A binder for this site on the archaeal large ribosomal subunit protein eL30 has to cover aromatic and aliphatic side chains while satisfying the polar groups scattered among them. The surface combines helices, loops and the edge of a strand, where backbone atoms are also available for hydrogen bonding. All structures and outcomes here come from a computational model, and none has been tested by experiment.

Target sequence: MVDLAKELPLLFKTGKVVYGYKEVINVLYHGKVNGVIIASKIPKEIFDKLTYYCKLSNVPYYIFDGSSAELGKLCGKNFVISSIAILNAGESSILDLFKNE

Starting nanobody: QVQLVESGGGSVQAGGSLRLSCAASGSDTNFDVTGWYRQAPGKQRELVAAILNTGITRYADFVKGRFTISRDNAKNTVYLQMNSLKPEDTAVYYCKANRWSERNYVPRDTYWGQGTQVTVSS

Predicted complex (target, then binder):
């Protein structure tokens, strides 16, 4: 079980991430992404676009049960984060979110 | 068991066209994603185009409108129409299909075809 309250700050401090739905879609299209975290309480159109691009790019995703405000707060931010593309996990164990098969 | 069989490769002159087919057979051919990848000698395999079961498509930047991916569900076949071919398109083209886990949202049940050679002469 991944502890997001521990791993998200470590990911942001030591890893490489892209956040924001337009920025995440852009890096899914043009770059190598190891996984995406998506807030569940976001507009359906945005959620669908993020998951479609993950599937088209063969990138696993994780649905965070909460709002973009709650996700931003877990990342240590005072702004909302609807989605996070993980380019490098750094010292975090965040990629363990995608190993449940 | 599932098998993916590519066909339609061959040799053409620059500017020519080819249509690749990827026929799926077996016990469960309901895939969430099907795509075409290519690999030139000494290079890594790269995405060319992909299509979701919903019909939404993605193309690599180098395609620049020259290729079209499509699906015929009745034939369990995905096509890649390649127009305006260039010598740099020379590669082995592979069909890949997979499902998507609804439990943890990761790719699962991934299958690859054996590949079909495309050679474009200048």
């Amino acid at each position: 079980m991944v502890d997001l309250a521990k791993e998200l700050p470590l990911l942001f401090k030591t890893g490489k991430v892209v956040y924001g739905y337009k920025e995440v879609i852009n890096v899914l299209y043009h770059g190598k992404v190891n996984g995406v975290i998506i807030a569940s309480k976001i507009p359906k159109e945005i959620f669908d676009k993020l998951t479609y691009y993950c599937k088209l790019s063969n990138v696993p995703y994780y649905i965070f049960d909460g709002s973009s405000a709650e996700l931003g707060k877990l990342c240590g931010k005072n702004f909302v984060i609807s989605s996070i593309a993980i380019l490098n996990a750094g010292e975090s164990s965040i990629l363990d979110l995608f190993k449940n098969e | 068991q599932v098998q993916l069989v590519e066909s339609g490769g061959g040799s053409v002159q620059a500017g020519g066209s080819l249509r690749l087919s990827c026929a799926a057979s077996g016990s469960d051919t309901n895939f969430d994603v099907t795509g075409w990848y290519r690999q030139a000698p000494g290079k890594q395999r790269e995405l060319v185009a992909a299509i979701l079961n919903t019909g939404i498509t993605r193309y690599a930047d180098f395609v620049k409108g020259r290729f079209t991916i499509s699906r015929d569900n009745a034939k369990n076949t995905v096509y890649l129409q390649m127009n305006s071919l260039k010598p740099e398109d020379t590669a082995v083209y592979y069909c890949k299909a997979n499902r998507w886990s609804e439990r943890n949202y990761v790719p699962r049940d991934t299958y690859w075809g054996q590949g079909t050679q495309v050679t474009v002469s200048s």

Residues are numbered sequentially along each chain, without an antibody numbering scheme. The nanobody's CDR2 lies against the target's helical residues Tyr29, Tyr52, Lys55 and Leu56, while CDR3 covers the target's stretch from Asn58 to Ile63. Every swap is in the binder, and each mutant is built from and compared with the working design, the best one so far.

Serine in place of Thr54, with tyrosine in place of Asp109, gives a large predicted loss. The model cannot place this mutant reliably on the target. Neither original residue, in CDR2 and CDR3 respectively, makes a steady contact, so the contacts do not explain the result.

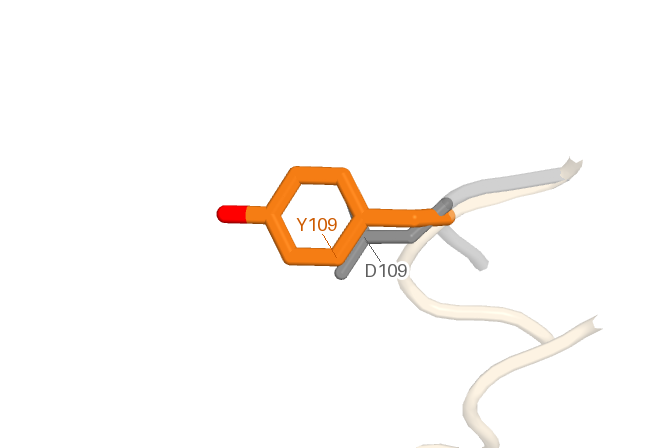
Tyrosine in place of Asp109, overlaid on the earlier pose, with the old side chain gray, the new one orange and no target residue (blue in the close-ups) near enough to draw. Throughout, dashed lines are the polar contacts of just the one model drawn; only those that persist from model to model count as bonds in the text.

With asparagine in place of Tyr105 and proline in place of Val106, predicted binding is sharply reduced. In CDR3, Tyr105 pairs backbone to backbone with target Tyr61 and rests against that residue and Ile63, while Val106 covers target Pro60 and Phe98. No dependable pose remains, perhaps because asparagine offers little nonpolar surface or because proline distorts the neighbouring backbone.

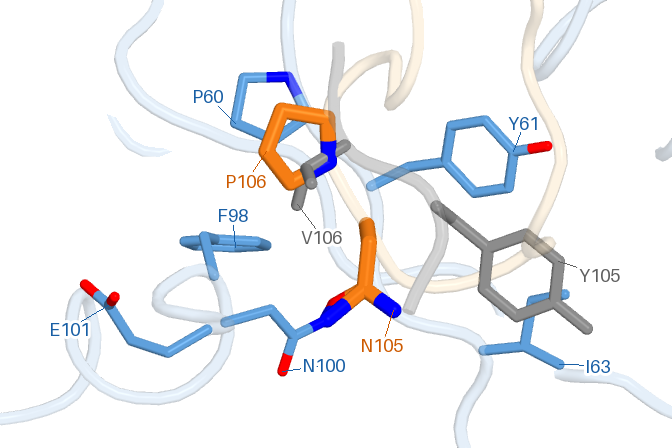
Asparagine in place of Tyr105 and proline in place of Val106, near target Pro60, Tyr61, Ile63 and Phe98.

Methionine in place of Tyr105 and asparagine in place of Pro107 come out far behind in the prediction. Pro107 lies against target Asn58 and Pro60 and probably stiffens CDR3. The mutant gives up both rings, and either change could account for its uncertain placement.

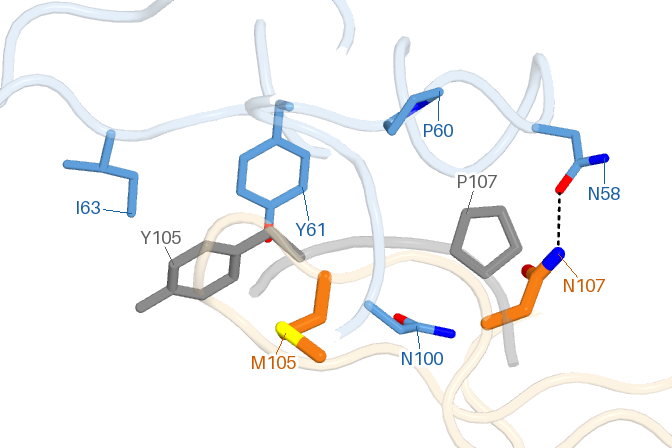
Methionine in place of Tyr105 and asparagine in place of Pro107, near target Asn58, Pro60, Tyr61 and Ile63.

The mutant with arginine in place of Leu52 and phenylalanine in place of Tyr105 is expected to be a much weaker binder. It has no reliable pose. Leu52 of CDR2 nestles among target Tyr52, Lys55 and Leu56, where a positive charge seems ill suited. Phenylalanine removes only a hydroxyl, but its effect cannot be separated out.

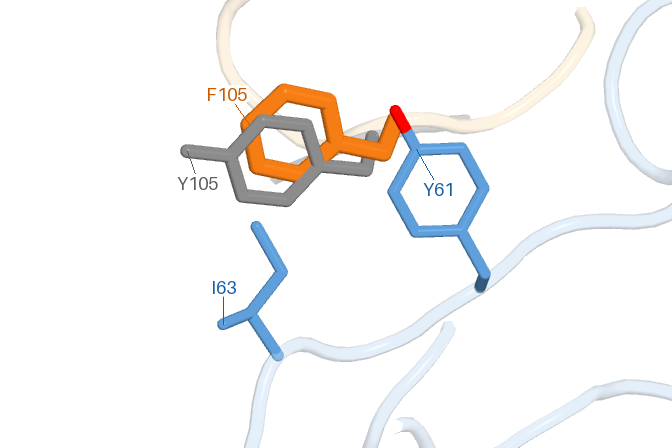
Phenylalanine in place of Tyr105, beside target Tyr61 and Ile63.

Glutamate in place of Leu52, on its own, is predicted to be very harmful. Although target Lys55 offers an opposite charge, the model finds no convincing complex. The leucine's contacts are nonpolar, and burying a carboxylate there probably costs more than a salt bridge could repay.

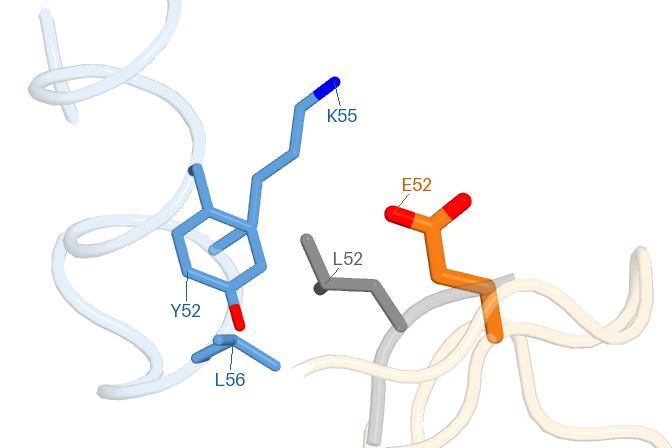
Glutamate in place of Leu52, among target Tyr52, Lys55 and Leu56.

Asparagine in place of Tyr59, together with phenylalanine in place of Trp100, yields a predicted gain. Position 59 in CDR2 keeps its backbone hydrogen bond to target Tyr29, and the smaller ring in CDR3 still meets target Lys55, Asn58, Val59 and Tyr61. Binder Asn98 gains a hydrogen bond to target Asn58, while binder Val33 leaves target Lys55. Neither swap can be credited alone, and both enter the working design.

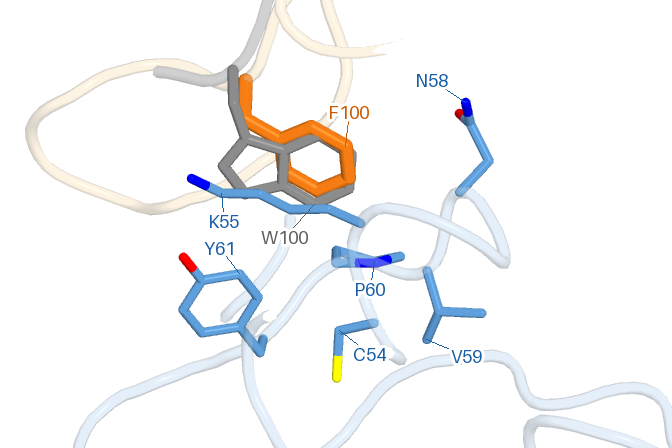
Phenylalanine in place of Trp100, with target Lys55, Asn58, Val59 and Tyr61.

Glutamate in place of Arg58 brings a steep predicted loss. This CDR2 arginine lies along target Tyr29 and Leu56 and hydrogen-bonds to Ser57 and the Tyr29 backbone. Glutamate is shorter and cannot donate to a backbone carbonyl, which may be why no credible pose survives.

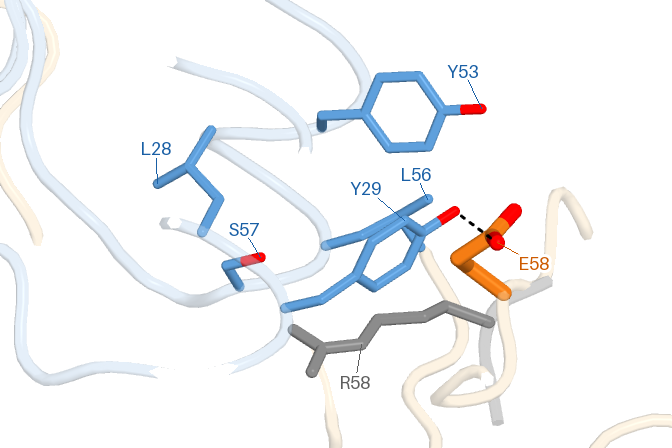
Glutamate in place of Arg58, near target Leu28, Tyr29, Leu56 and Ser57.

Predicted binding is essentially unchanged by tyrosine in place of Phe100 and isoleucine in place of Val106. The tyrosine keeps the ring's contacts and adds hydrogen bonds to the backbone of target Cys54 and Val59, and the isoleucine extends to target Lys99 and Asn100. The new bonds may merely replace bonds to water. Neither swap is kept.

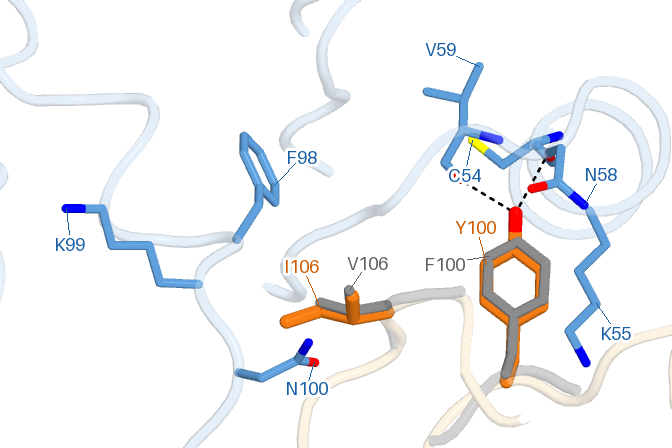
Tyrosine in place of Phe100 and isoleucine in place of Val106, with target Cys54, Val59, Phe98, Lys99 and Asn100.

Isoleucine in place of Thr54 and aspartate in place of Thr110 come out ahead in the prediction. The isoleucine reaches the ring of target Tyr52, which threonine did not steadily touch, and binder Pro107 picks up target Val59. Position 110 in CDR3 has no steady contact before or after. The added nonpolar contact is a plausible cause, though it is not isolated, and both swaps are carried forward.

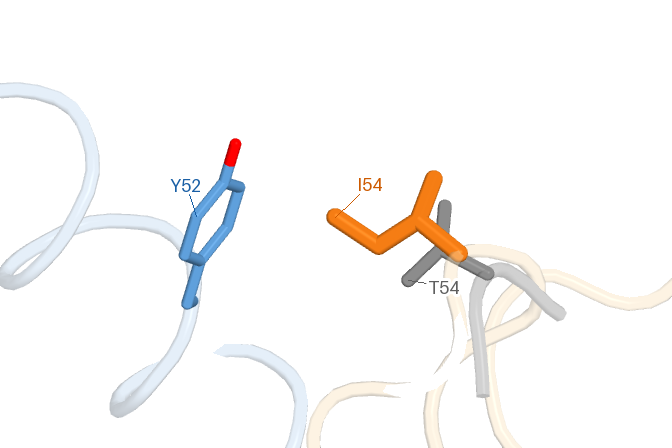
Isoleucine in place of Thr54, beside target Tyr52.

Tryptophan in place of Arg58, paired with leucine in place of Asn59, is predicted to be harmful. Tryptophan still covers target Tyr29 and Leu56 but makes none of the arginine's hydrogen bonds. The backbone bond from position 59 also disappears, as does the bond from framework Asp61 to target His30. Nonpolar contact alone seems insufficient at this end of the site.

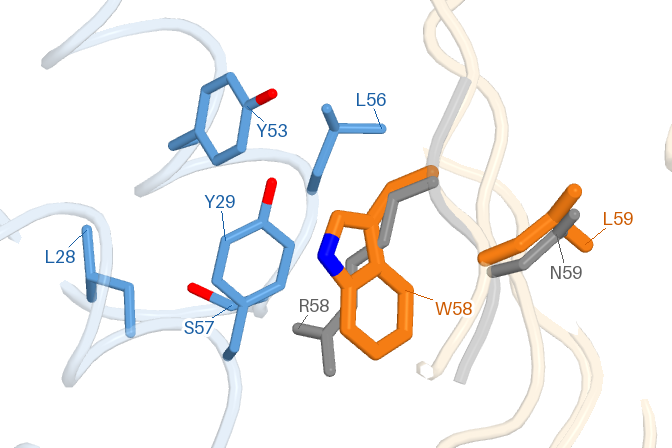
Tryptophan in place of Arg58 and leucine in place of Asn59, near target Leu28, Tyr29, Leu56 and Ser57.

With asparagine in place of Asp32 and leucine in place of Phe100, the mutant falls far behind in the prediction. Its position on the target is uncertain. Asp32 in CDR1 only grazes target Lys55, whereas Phe100 spans the patch from target Lys55 to Tyr61. Losing the flat ring may matter more, but losing the charge could contribute.

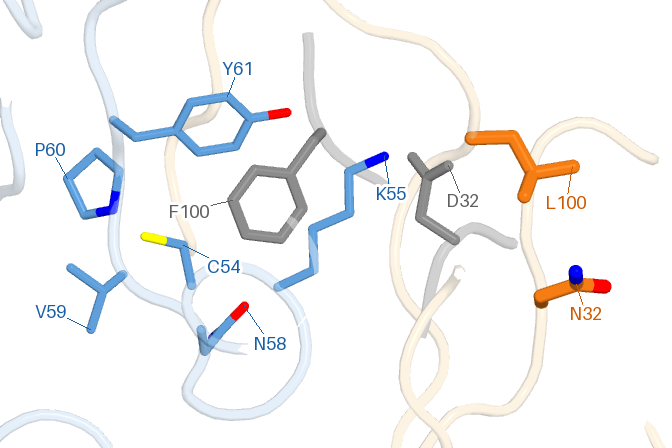
Leucine in place of Phe100 and asparagine in place of Asp32, overlaid on the earlier pose near target Lys55, Asn58, Val59 and Tyr61.

Lysine in place of Arg58 improves predicted binding. It preserves the contacts with target Tyr29, Leu56 and Ser57, while its backbone partner shifts from Tyr29 to Leu28. Binder Val33 returns to target Lys55, and binder Pro107 leaves target Val59. The compact amine may fit among these acceptors better than a broad guanidinium group. Lysine joins the working design.

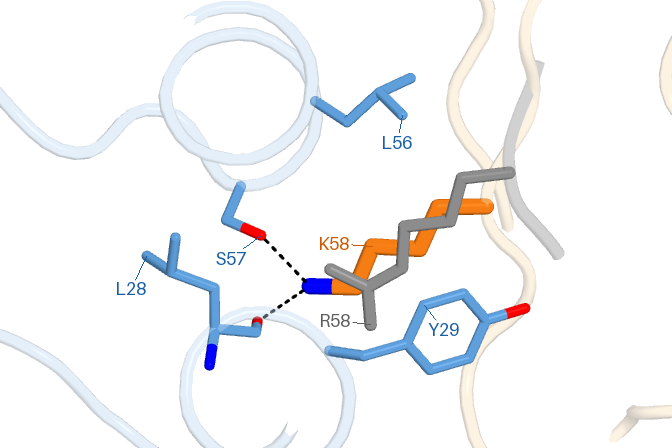
Lysine in place of Arg58, with target Leu28, Tyr29, Leu56 and Ser57.

A large predicted loss follows from lysine in place of Ile51 and serine in place of Tyr105. Position 51 in CDR2 only brushes target Leu56 either way. Serine retains the backbone pairing and some contact with target Tyr61 but cannot reach Ile63. The working design's salt bridge from Asp32 to target Lys55 and hydrogen bond from Asn98 to target Asn58 both vanish. The missing ring may be responsible, or the lysine may disturb the nanobody's fold.

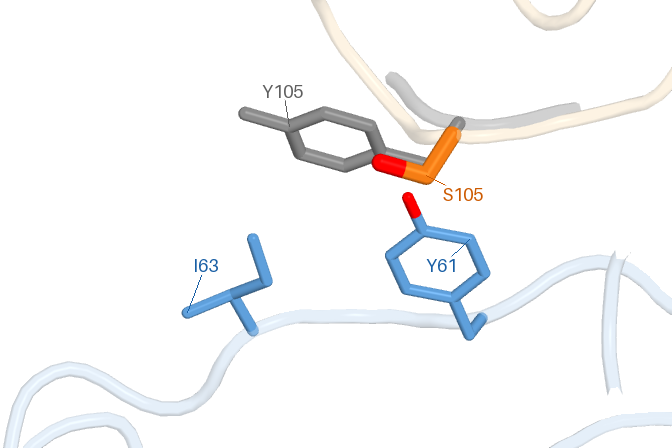
Serine in place of Tyr105, beside target Tyr61 and Ile63.

Phenylalanine in place of Leu52 and leucine in place of Asn104 are expected to make a far weaker binder. The model settles on no trustworthy pose. Asn104 in CDR3 only skims target Tyr61, Lys99 and Asn100, so crowding in the niche held by binder Leu52 is the likelier, though unproven, explanation.

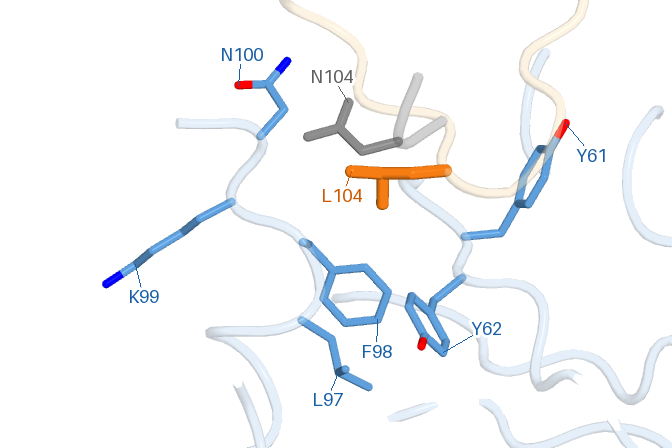
Leucine in place of Asn104, near target Tyr61, Lys99 and Asn100.

Leucine in place of Ile54, with glycine in place of Lys58, reduces predicted binding. Leucine still meets target Tyr52, but glycine forfeits the lysine's hydrogen bonds and keeps only a faint contact with target Leu56. Binder Asp32 and Val33 also lose hold of target Lys55. The contacts point mainly to the missing lysine.

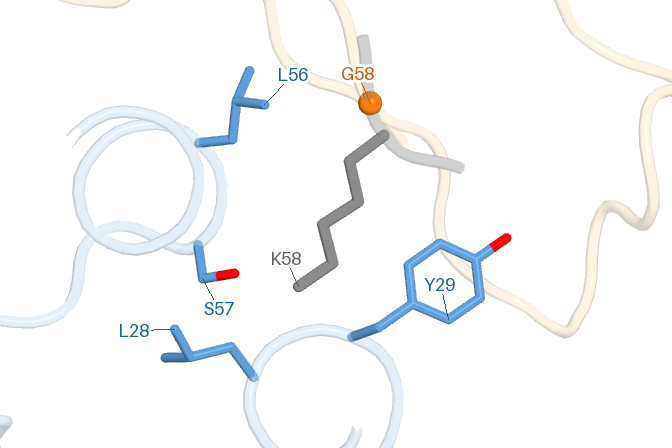
Glycine in place of Lys58, near target Leu28, Tyr29, Leu56 and Ser57.

The mutant with arginine in place of Lys58 and tyrosine in place of Asn59 comes out behind in the prediction. Both are the starting residues. Arginine bonds to the backbone of target Tyr29 again, Pro107 regains target Val59, and Val33 loses target Lys55. This agrees with the earlier preference for lysine, but leaves open the share of position 59, whose backbone bond persists.

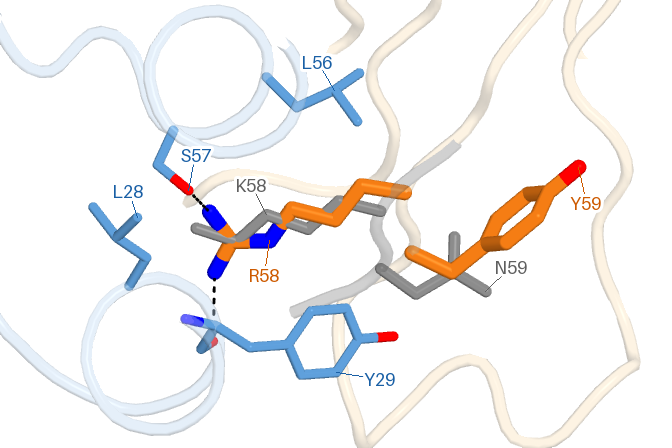
Arginine in place of Lys58 and tyrosine in place of Asn59, near target Leu28, Tyr29, Leu56 and Ser57.

Leucine in place of Ala50 is predicted to be severely harmful. This CDR2 alanine sits against target Leu56, apparently with no room to spare, since the bulkier mutant cannot be placed with confidence.

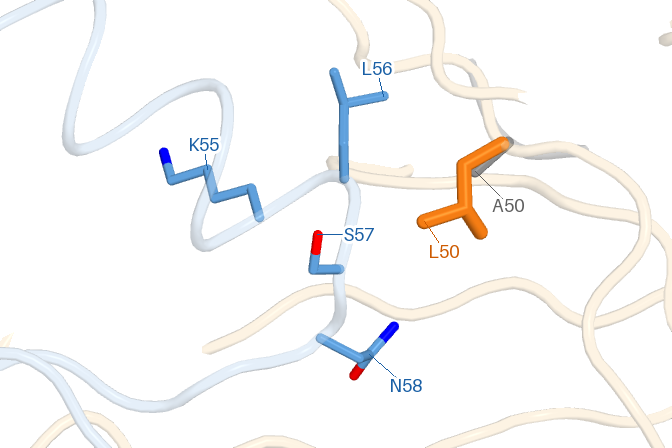
Leucine in place of Ala50, overlaid on the earlier pose near target Lys55, Leu56, Ser57 and Asn58.

With arginine in place of Pro107, predicted binding is greatly reduced. Arginine hydrogen-bonds to the backbone of target Asn58 but gives up the proline's close fit against that residue and Pro60, and binder Val106 slips off Pro60 too. The proline probably both fills this spot and shapes CDR3.

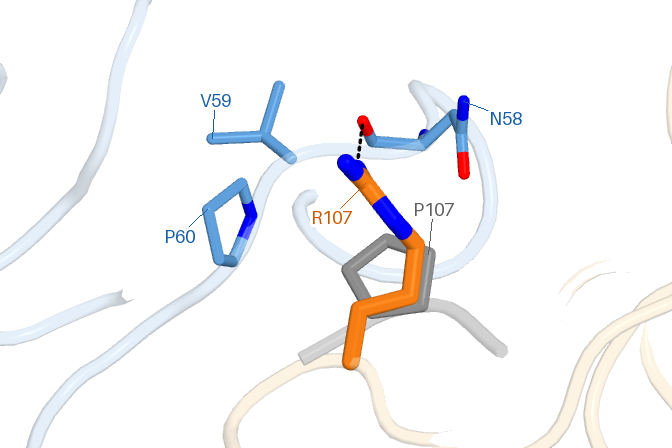
Arginine in place of Pro107, with target Asn58, Val59 and Pro60.

The best design overall carries Ile54, Lys58, Asn59, Phe100 and Asp110. It comes out far ahead of the starting nanobody in the prediction, and its interface is modelled with confidence.

Final nanobody: QVQLVESGGGSVQAGGSLRLSCAASGSDTNFDVTGWYRQAPGKQRELVAAILNIGITKNADFVKGRFTISRDNAKNTVYLQMNSLKPEDTAVYYCKANRFSERNYVPRDDYWGQGTQVTVSS

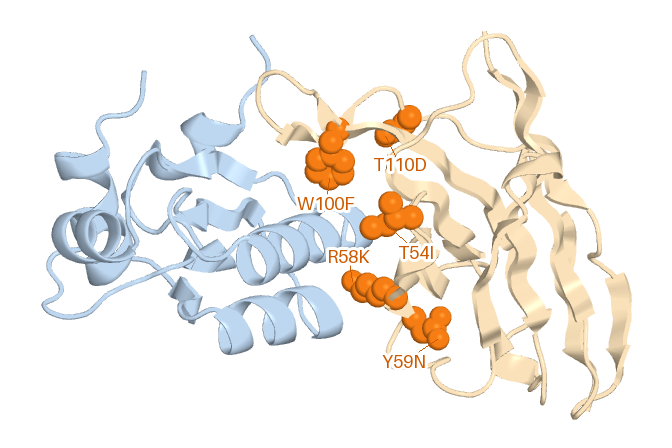
The final complex, with the target pale blue, the binder pale orange and the side chains that differ from the start as orange spheres.

Around target Tyr52, Lys55 and Leu56, the predictions favor closely fitted nonpolar side chains on the binder: alanine at 50, leucine at 52 and, less certainly, isoleucine at 54. Target Leu28, Tyr29 and Ser57 call for a long hydrogen-bond donor at binder position 58, preferably lysine. The favored design also keeps polar links from Asp32 to target Lys55, from Asp61 to target His30 and from Asn98 to target Asn58.

In CDR3, the predictions favor an aromatic ring at 100, Tyr105 paired with the target strand at Tyr61, a branched aliphatic residue at 106 and proline at 107. Tyr105 is never changed alone, so its case is less certain. They argue against bulk at 50, charge at 52, an acid at 58, and trading a snug nonpolar fit for an extra hydrogen bond.